# Fitting an antibody Fv to a DUF2442 protein

The starting design is an antibody Fv, modelled against a DUF2442 domain-containing protein from Alphaproteobacteria. All structures and outcomes here are computed predictions, unverified by measurement.

Target: MHPDVITVDVLEGYALLLTFANGEKRIFSVEPYLDRGIFRELRDPAYFRSVRAISGFVSWPHEQDFSPDTLYLKSVPATLPKALP

Starting design: VH: EVQLQESGPGLVKPSETLSLTCTVSGDLISRFKWNWIRQPPGRALEWMGYIMYSGITDYSLSLRSRITISRDTSKNQYSLRLSSVTAADTAMYYCALVINGRRITDYWGQGTTVTVSS VL: DIVLTQSPSSLSASVGDRVTITCRASESLSFLGLNYLHWFQQKPGKAPKLLIYLASKLQSGVPSRFSGSGSGTDFTLTISSLQPEDFATYYCQQDLSVPFTFGQGTKLEIK

Here is the predicted structure of the unmutated complex.
Amino acid sequence: MHPDVITVDVLEGYALLLTFANGEKRIFSVEPYLDRGIFRELRDPAYFRSVRAISGFVSWPHEQDFSPDTLYLKSVPATLPKALP
Amino acid sequence: EVQLQESGPGLVKPSETLSLTCTVSGDLISRFKWNWIRQPPGRALEWMGYIMYSGITDYSLSLRSRITISRDTSKNQYSLRLSSVTAADTAMYYCALVINGRRITDYWGQGTTVTVSS
Amino acid sequence: DIVLTQSPSSLSASVGDRVTITCRASESLSFLGLNYLHWFQQKPGKAPKLLIYLASKLQSGVPSRFSGSGSGTDFTLTISSLQPEDFATYYCQQDLSVPFTFGQGTKLEIK
């Protein structure tokens, strides 16, 4: 089981910035899912921005859910700013 | 309660444009898909396309070159245009608000018959 | 396009019978834990009525004698004890991928 999602922030291009319970920050693209099933509604930009982190999942009001396992396995690490010397 | 009502001419000449309007009434004005579905006499249902509240459309591949679905949000109406009709377009036409997935809404109009004939 | 093939195309049955209708999809309808296959009932001259959604969930107001099962590519609608009002044509429908498609229908008649 992968860590739960604690926060979600909307990025451009149907991407999400996720903070996981273990402190990792990762970027998850929703774009591969936008042509299937209930996820087609996410193509509406105003609706896409209504995403919330709920119980370790990412969810939209009409119950489009991504589990923490999917979110972790299909995301990439976010680039952190370098610390200045 | 949501109610849907189809309206438009029941007879269309070959090569002309079939034009129908669906009027939506009731409490549910939503961000769901607004579908057109047809059924030729004695045949299976055929999904034609939908329009979302945002204006995003998806169409059946076989109809894509001839179909336009549009909406007028100020009147809670959406419309079907199907150009260059032939006898094969004779069918019962339904408008439907069908929301599949975890939350299901199943509202259909009563249907309106369109006959394509000289 | 995802092709849905229903079996049988028609059947005759008596009141009280257990009836099963199958729907086979040309590709999997499973996506992120859901099966995007729905069952409709249509009586002559009437709009279709949703019975079962997401393969197995009973729509509100539909009698419990109707049930759905299956996943992936193979799905079944069951009527556990046929009633006189169940005469109709039954359609499966997928909305996983555009274009949405219906099966060819199964006409259920009384003996």

The prefixes H: and L: mark the binder's heavy and light chains, each numbered sequentially. Unprefixed residues belong to the target.

The Fv sits across a largely helical stretch from Y33 to D44. CDR-H2 meets R43 and its neighbours, CDR-L1 lies against Y33, F39 and F66, and CDR-L3 follows R36 to R40. CDR-H3 reaches H62, E63 and D65. Each candidate is compared with the working design, the best so far.

## CDR-H2 and the surrounding loops

Does H:D58W help or harm predicted binding? It harms it badly. In CDR-H2, H:D58 forms a salt bridge with R43. Tryptophan removes the charge and adds bulk, which probably explains why the model finds no reliable pose.

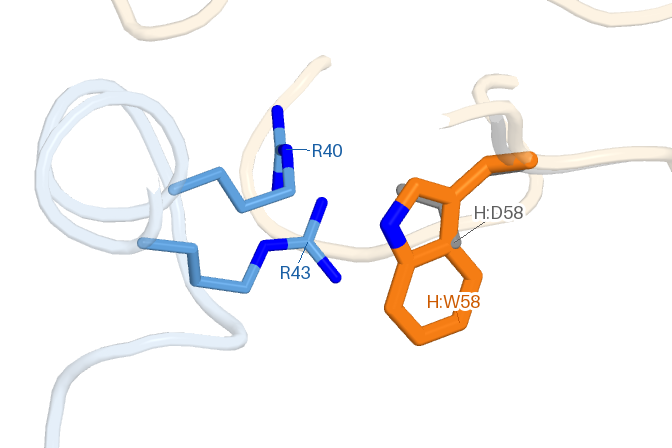
H:D58W near R40 and R43, overlaid on the earlier pose, with the old side chain gray, the new one orange and target residues blue. In every panel, a dashed line is a polar contact in that particular model; some don't hold up in repeat predictions, and the text doesn't count them.

True or false: H:M52N/H:N100Y is predicted to bind less tightly? True, by a wide margin. H:M52 rests against R40 and E41, while H:N100 in CDR-H3 has no steady partner. Shortening the methionine may cost packing, or tyrosine may crowd the interface, but the placement is too uncertain to tell.

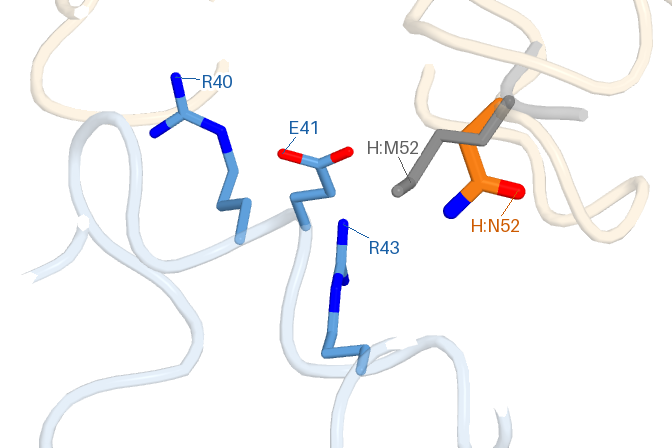
H:M52N near R40, E41 and R43, overlaid on the earlier pose.

Could H:Y50L/L:L34T weaken the interaction? Yes, it is expected to weaken it greatly. Leucine cannot supply the hydrogen bond from H:Y50 to R43, whereas L:L34 only grazes I38. The tyrosine is the likelier loss, though no dependable pose emerges to confirm it.

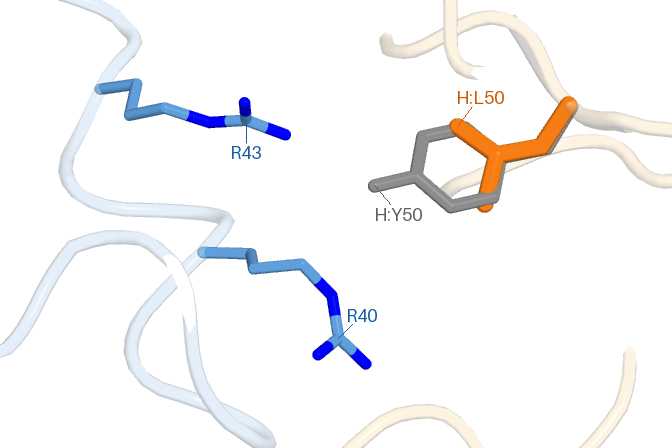
H:Y50L near R40 and R43, overlaid on the earlier pose.

Where does H:R31I/L:L32M stand against the working design? Far behind in predicted binding, without a settled pose. H:R31 in CDR-H1 brushes E41 and Y47, and L:L32 nestles against Y33, F39 and F66. One edit removes a charge and the other reshapes a hydrophobic contact, and this pair cannot separate their effects.

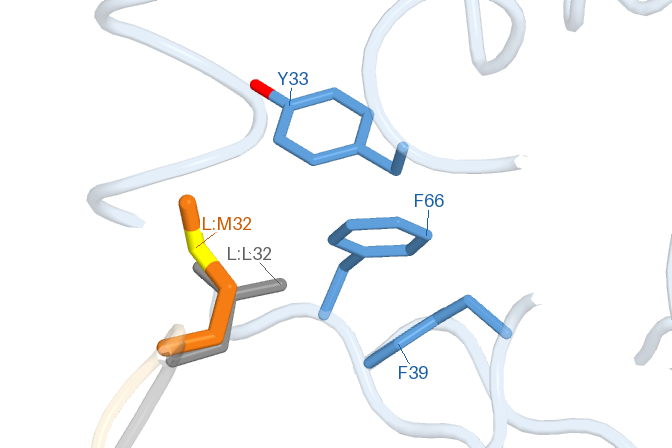
L:L32M near Y33, F39 and F66, overlaid on the earlier pose.

Is H:I56P a gain or a loss for predicted binding? Seemingly a large loss. H:I56 lies against R43. Proline shortens that reach and constrains the backbone, which this version of CDR-H2 may tolerate poorly, since the model no longer places the Fv reliably.

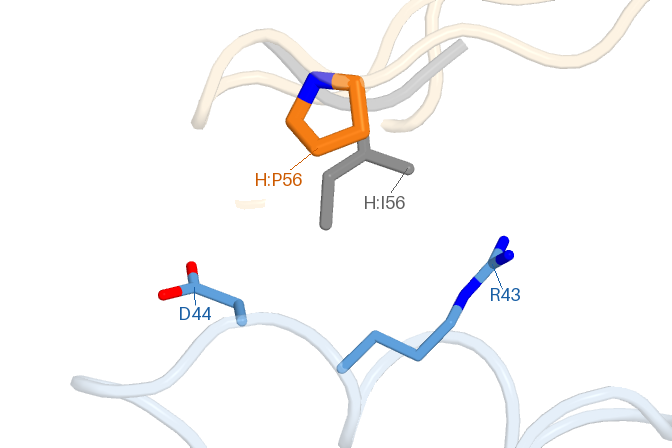
H:I56P near R43 and D44, overlaid on the earlier pose.

## The flanks of R40 and E63

Does L:L34R/L:F100E help or harm predicted binding? It helps, and this becomes the working design. Where leucine only grazed I38, L:R34 packs against it, forms a salt bridge with E63 and hydrogen-bonds to the E63 backbone. In CDR-L3, L:E100 trades phenylalanine's packing on R40 for a salt bridge, and H:Y50 gains a hydrogen bond to R40. Both edits complement target charges, so neither can claim the credit alone.

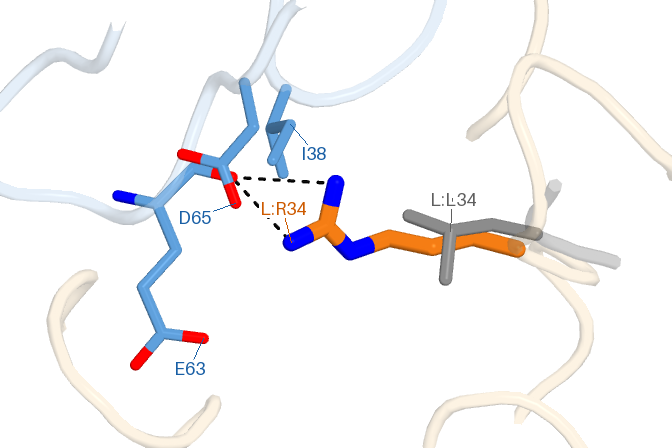
L:L34R with I38, E63 and D65.

True or false: H:Y50H/L:L96K is predicted to bind less tightly? True, far less, with no trustworthy pose. Histidine may be too short to preserve the H:Y50 hydrogen bond to R40. L:L96 lies against R36 and makes a backbone hydrogen bond with G37, so lysine there could bring a repelling charge beside R36.

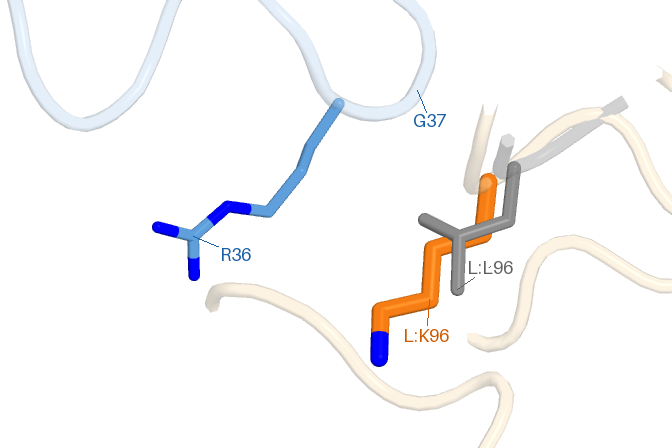
L:L96K with R36 and G37.

Could H:G101R weaken the interaction? Yes, it likely does. This CDR-H3 glycine only skims H62 and E63, and arginine does the same, forming no salt bridge. The contacts do not explain the decline.

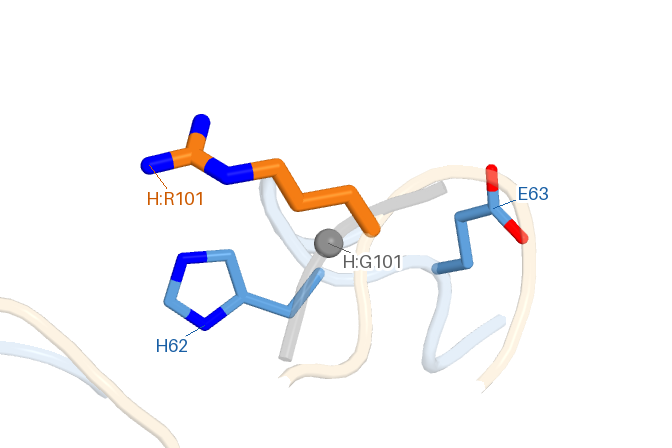
H:G101R with H62 and E63.

Where does L:F31D/L:E100Y stand against the working design? Far behind in predicted binding, with its placement unresolved. Aspartate removes the L:F31 ring from Y33, R36 and F39, while tyrosine gives up the salt bridge to R40. The starting design docks with an aromatic at L:100, so suspicion falls more on L:F31D.

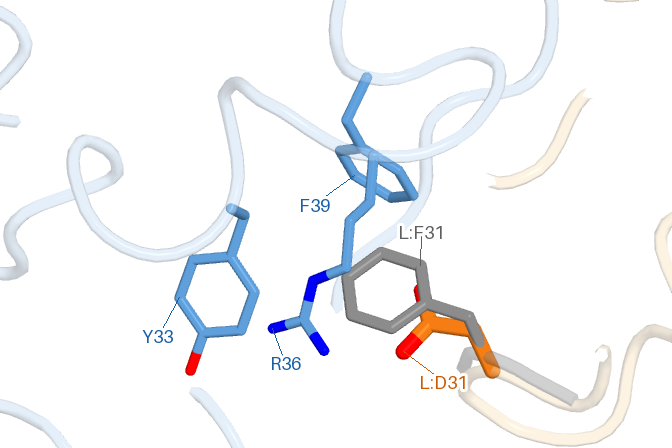
L:F31D near Y33, R36 and F39, overlaid on the earlier pose.

## The heavy-chain loops at R43 and H62

Is H:D58Q/H:G101H/L:V98W a gain or a loss for predicted binding? Seemingly a heavy loss, leaving no convincing pose. Glutamine cannot keep the salt bridge to R43. Histidine adds bulk near H62 and E63, as does tryptophan where L:V98 touches R40. Any of these could contribute.

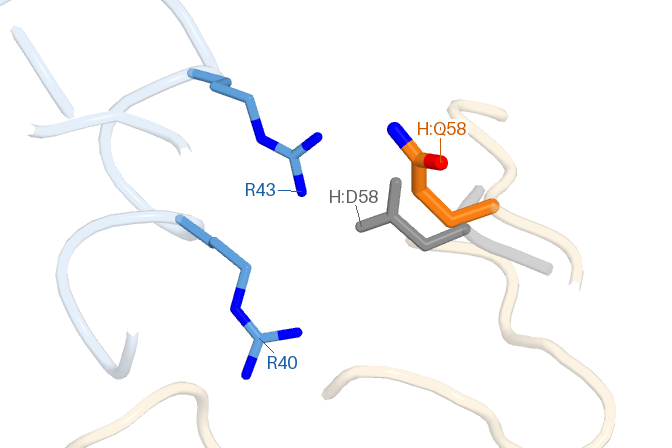
H:D58Q near R40 and R43, overlaid on the earlier pose.

Does H:F32H/H:I56P/H:G101D help or harm predicted binding? It harms it. H:H32 loses phenylalanine's faint touch on E41, H:P56 keeps D44 but lets go of R43, and H:D101 presses against the like-charged E63. Nearby CDR-H2 residues shift toward D44, gaining backbone hydrogen bonds, while H:M52 leaves R40 and L:F31 leaves Y33. Proline at H:56 can evidently dock in this setting, but the new bonds seem not to repay the losses.

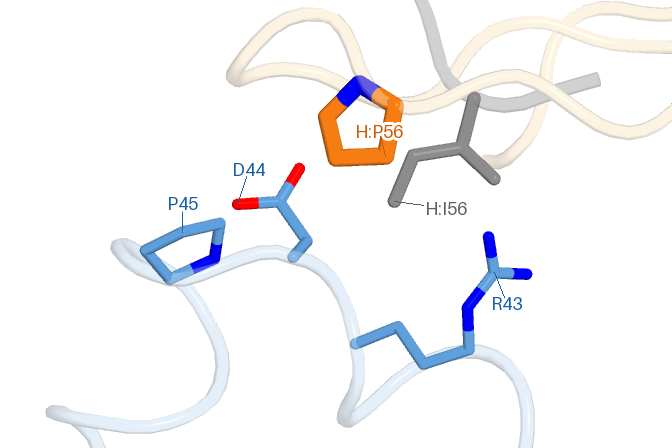
H:I56P with R43, D44 and P45.

True or false: H:D58T is predicted to bind less tightly? True, much less, and the pose becomes unreliable. Threonine is small and polar but cannot form the salt bridge to R43. With bulk an unlikely culprit, the missing negative charge is the best explanation.

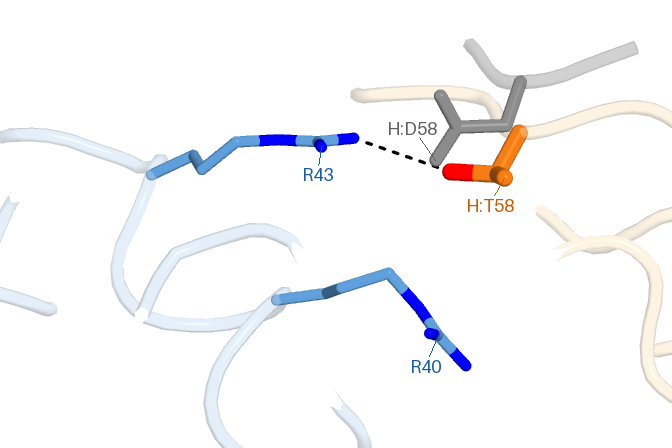
H:D58T near R40 and R43, overlaid on the earlier pose.

Could H:G101P weaken the interaction? Yes, the model expects it to. Proline packs against I38 and H62, more contact than glycine makes, but L:Y36 loses its hydrogen bond to the I38 backbone. With arginine and aspartate variants also behind, this position may need glycine's small size or flexibility.

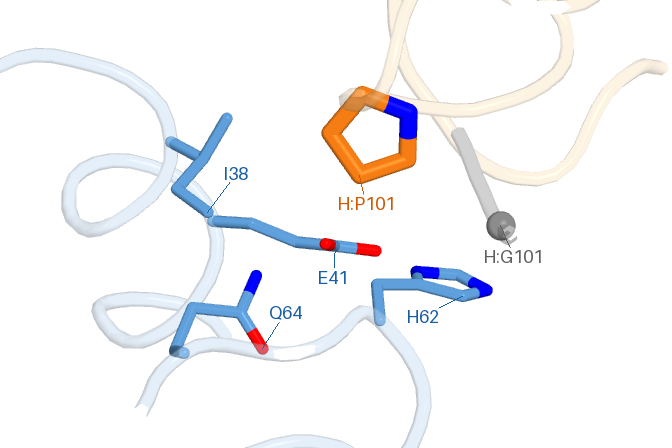
H:G101P with I38, E41, H62 and Q64, the old binder overlaid on the new pose.

## The aromatic patch and the R40 helix

Where does H:M52D/L:F31S stand against the working design? Far behind in predicted binding, with no clear pose. Aspartate replaces methionine's packing on R40 and E41 with a charge that E41 may repel. Serine is too small to cover Y33, R36 and F39 as L:F31 does. Either loss could matter.

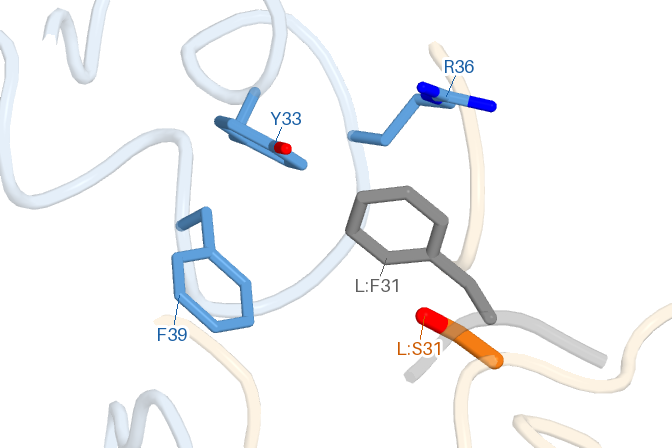
L:F31S near Y33, R36 and F39, overlaid on the earlier pose.

Is H:D58Y/L:L32I a gain or a loss for predicted binding? Seemingly a severe loss, and the model cannot settle the complex. Tyrosine removes the R43 salt bridge, which may suffice to explain it. Isoleucine's early branch could also fit Y33, F39 and F66 less well than leucine, but that effect is not isolated.

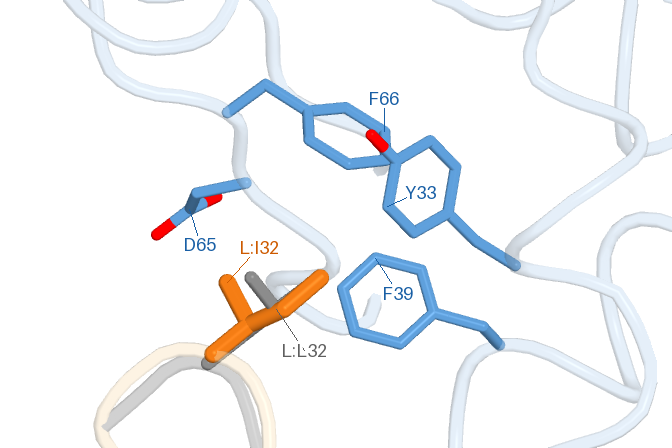
L:L32I with Y33, F39, D65 and F66.

Does L:L32M help or harm predicted binding? It helps, and it is carried forward. Methionine keeps leucine's partners, Y33, F39 and F66, although L:Y36 stops packing against I38. The contacts show no obvious gain, but a flexible, sulfur-containing chain may settle better among aromatic rings. Its earlier poor showing probably reflects H:R31I or the different background.

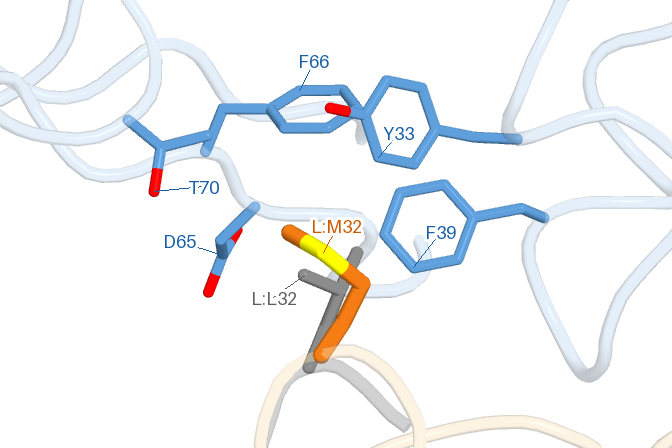
L:L32M with Y33, F39, D65, F66 and T70.

True or false: H:K33E/H:W34L/L:E100F is predicted to bind less tightly? False, it should bind more tightly, and all three edits are kept. In CDR-H1, H:K33E removes a positive charge near R40 without making a steady contact, and H:34 has no steady contact before or after. L:F100 swaps the R40 salt bridge back for packing. L:L96 gains a backbone hydrogen bond to R40, while L:V98 loses touch with it. Relieved repulsion is a plausible cause, though no edit is isolated.

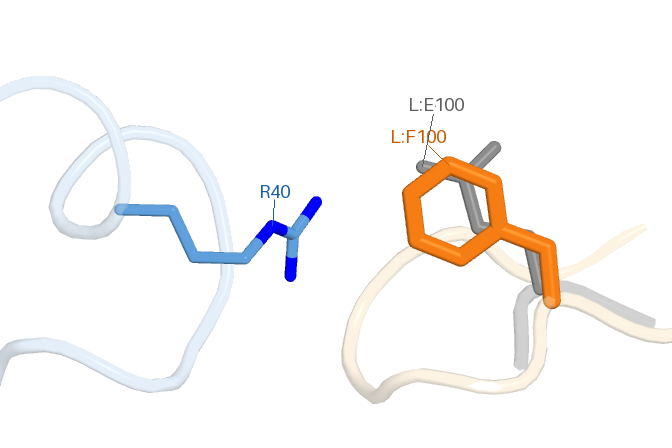
L:E100F with R40.

## What the target wants

This last candidate is the best overall. It has a confidently modelled interface and is predicted to bind far better than the start, carrying H:K33E/H:W34L/L:L32M/L:L34R, with L:100 back to phenylalanine.

Final design: VH: EVQLQESGPGLVKPSETLSLTCTVSGDLISRFELNWIRQPPGRALEWMGYIMYSGITDYSLSLRSRITISRDTSKNQYSLRLSSVTAADTAMYYCALVINGRRITDYWGQGTTVTVSS VL: DIVLTQSPSSLSASVGDRVTITCRASESLSFMGRNYLHWFQQKPGKAPKLLIYLASKLQSGVPSRFSGSGSGTDFTLTISSLQPEDFATYYCQQDLSVPFTFGQGTKLEIK

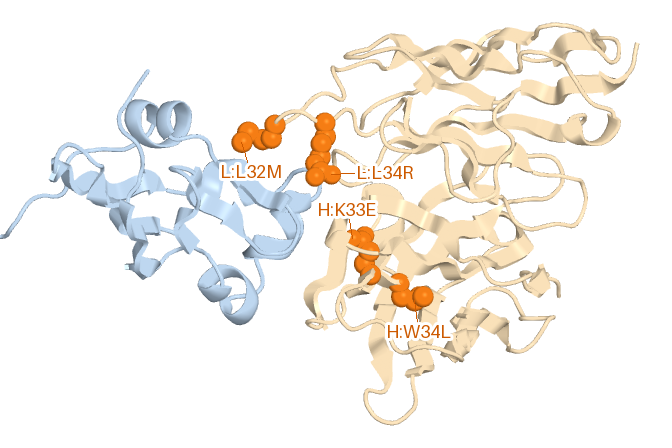
The final complex, with the target pale blue, the binder pale orange and side chains that differ from the start as orange spheres.

The predictions most clearly favor aspartate at H:58, paired with R43. They also favor H:Y50 hydrogen-bonding to R40 and R43, with H:M52 and H:I56 packing alongside. The aromatic patch suits phenylalanine at L:31 and methionine at L:32. L:R34 complements E63, and L:D95 and L:L96 hold the G37 to R40 stretch through backbone hydrogen bonds. R40 accepts either a ring or an acid at L:100.

The predictions argue against removing the charge at H:58, replacing H:G101 or putting proline at H:56. More tentatively, because the evidence comes from combined edits, they disfavor small polar residues at L:31 and H:52, and like charges beside R36, R40 or E63.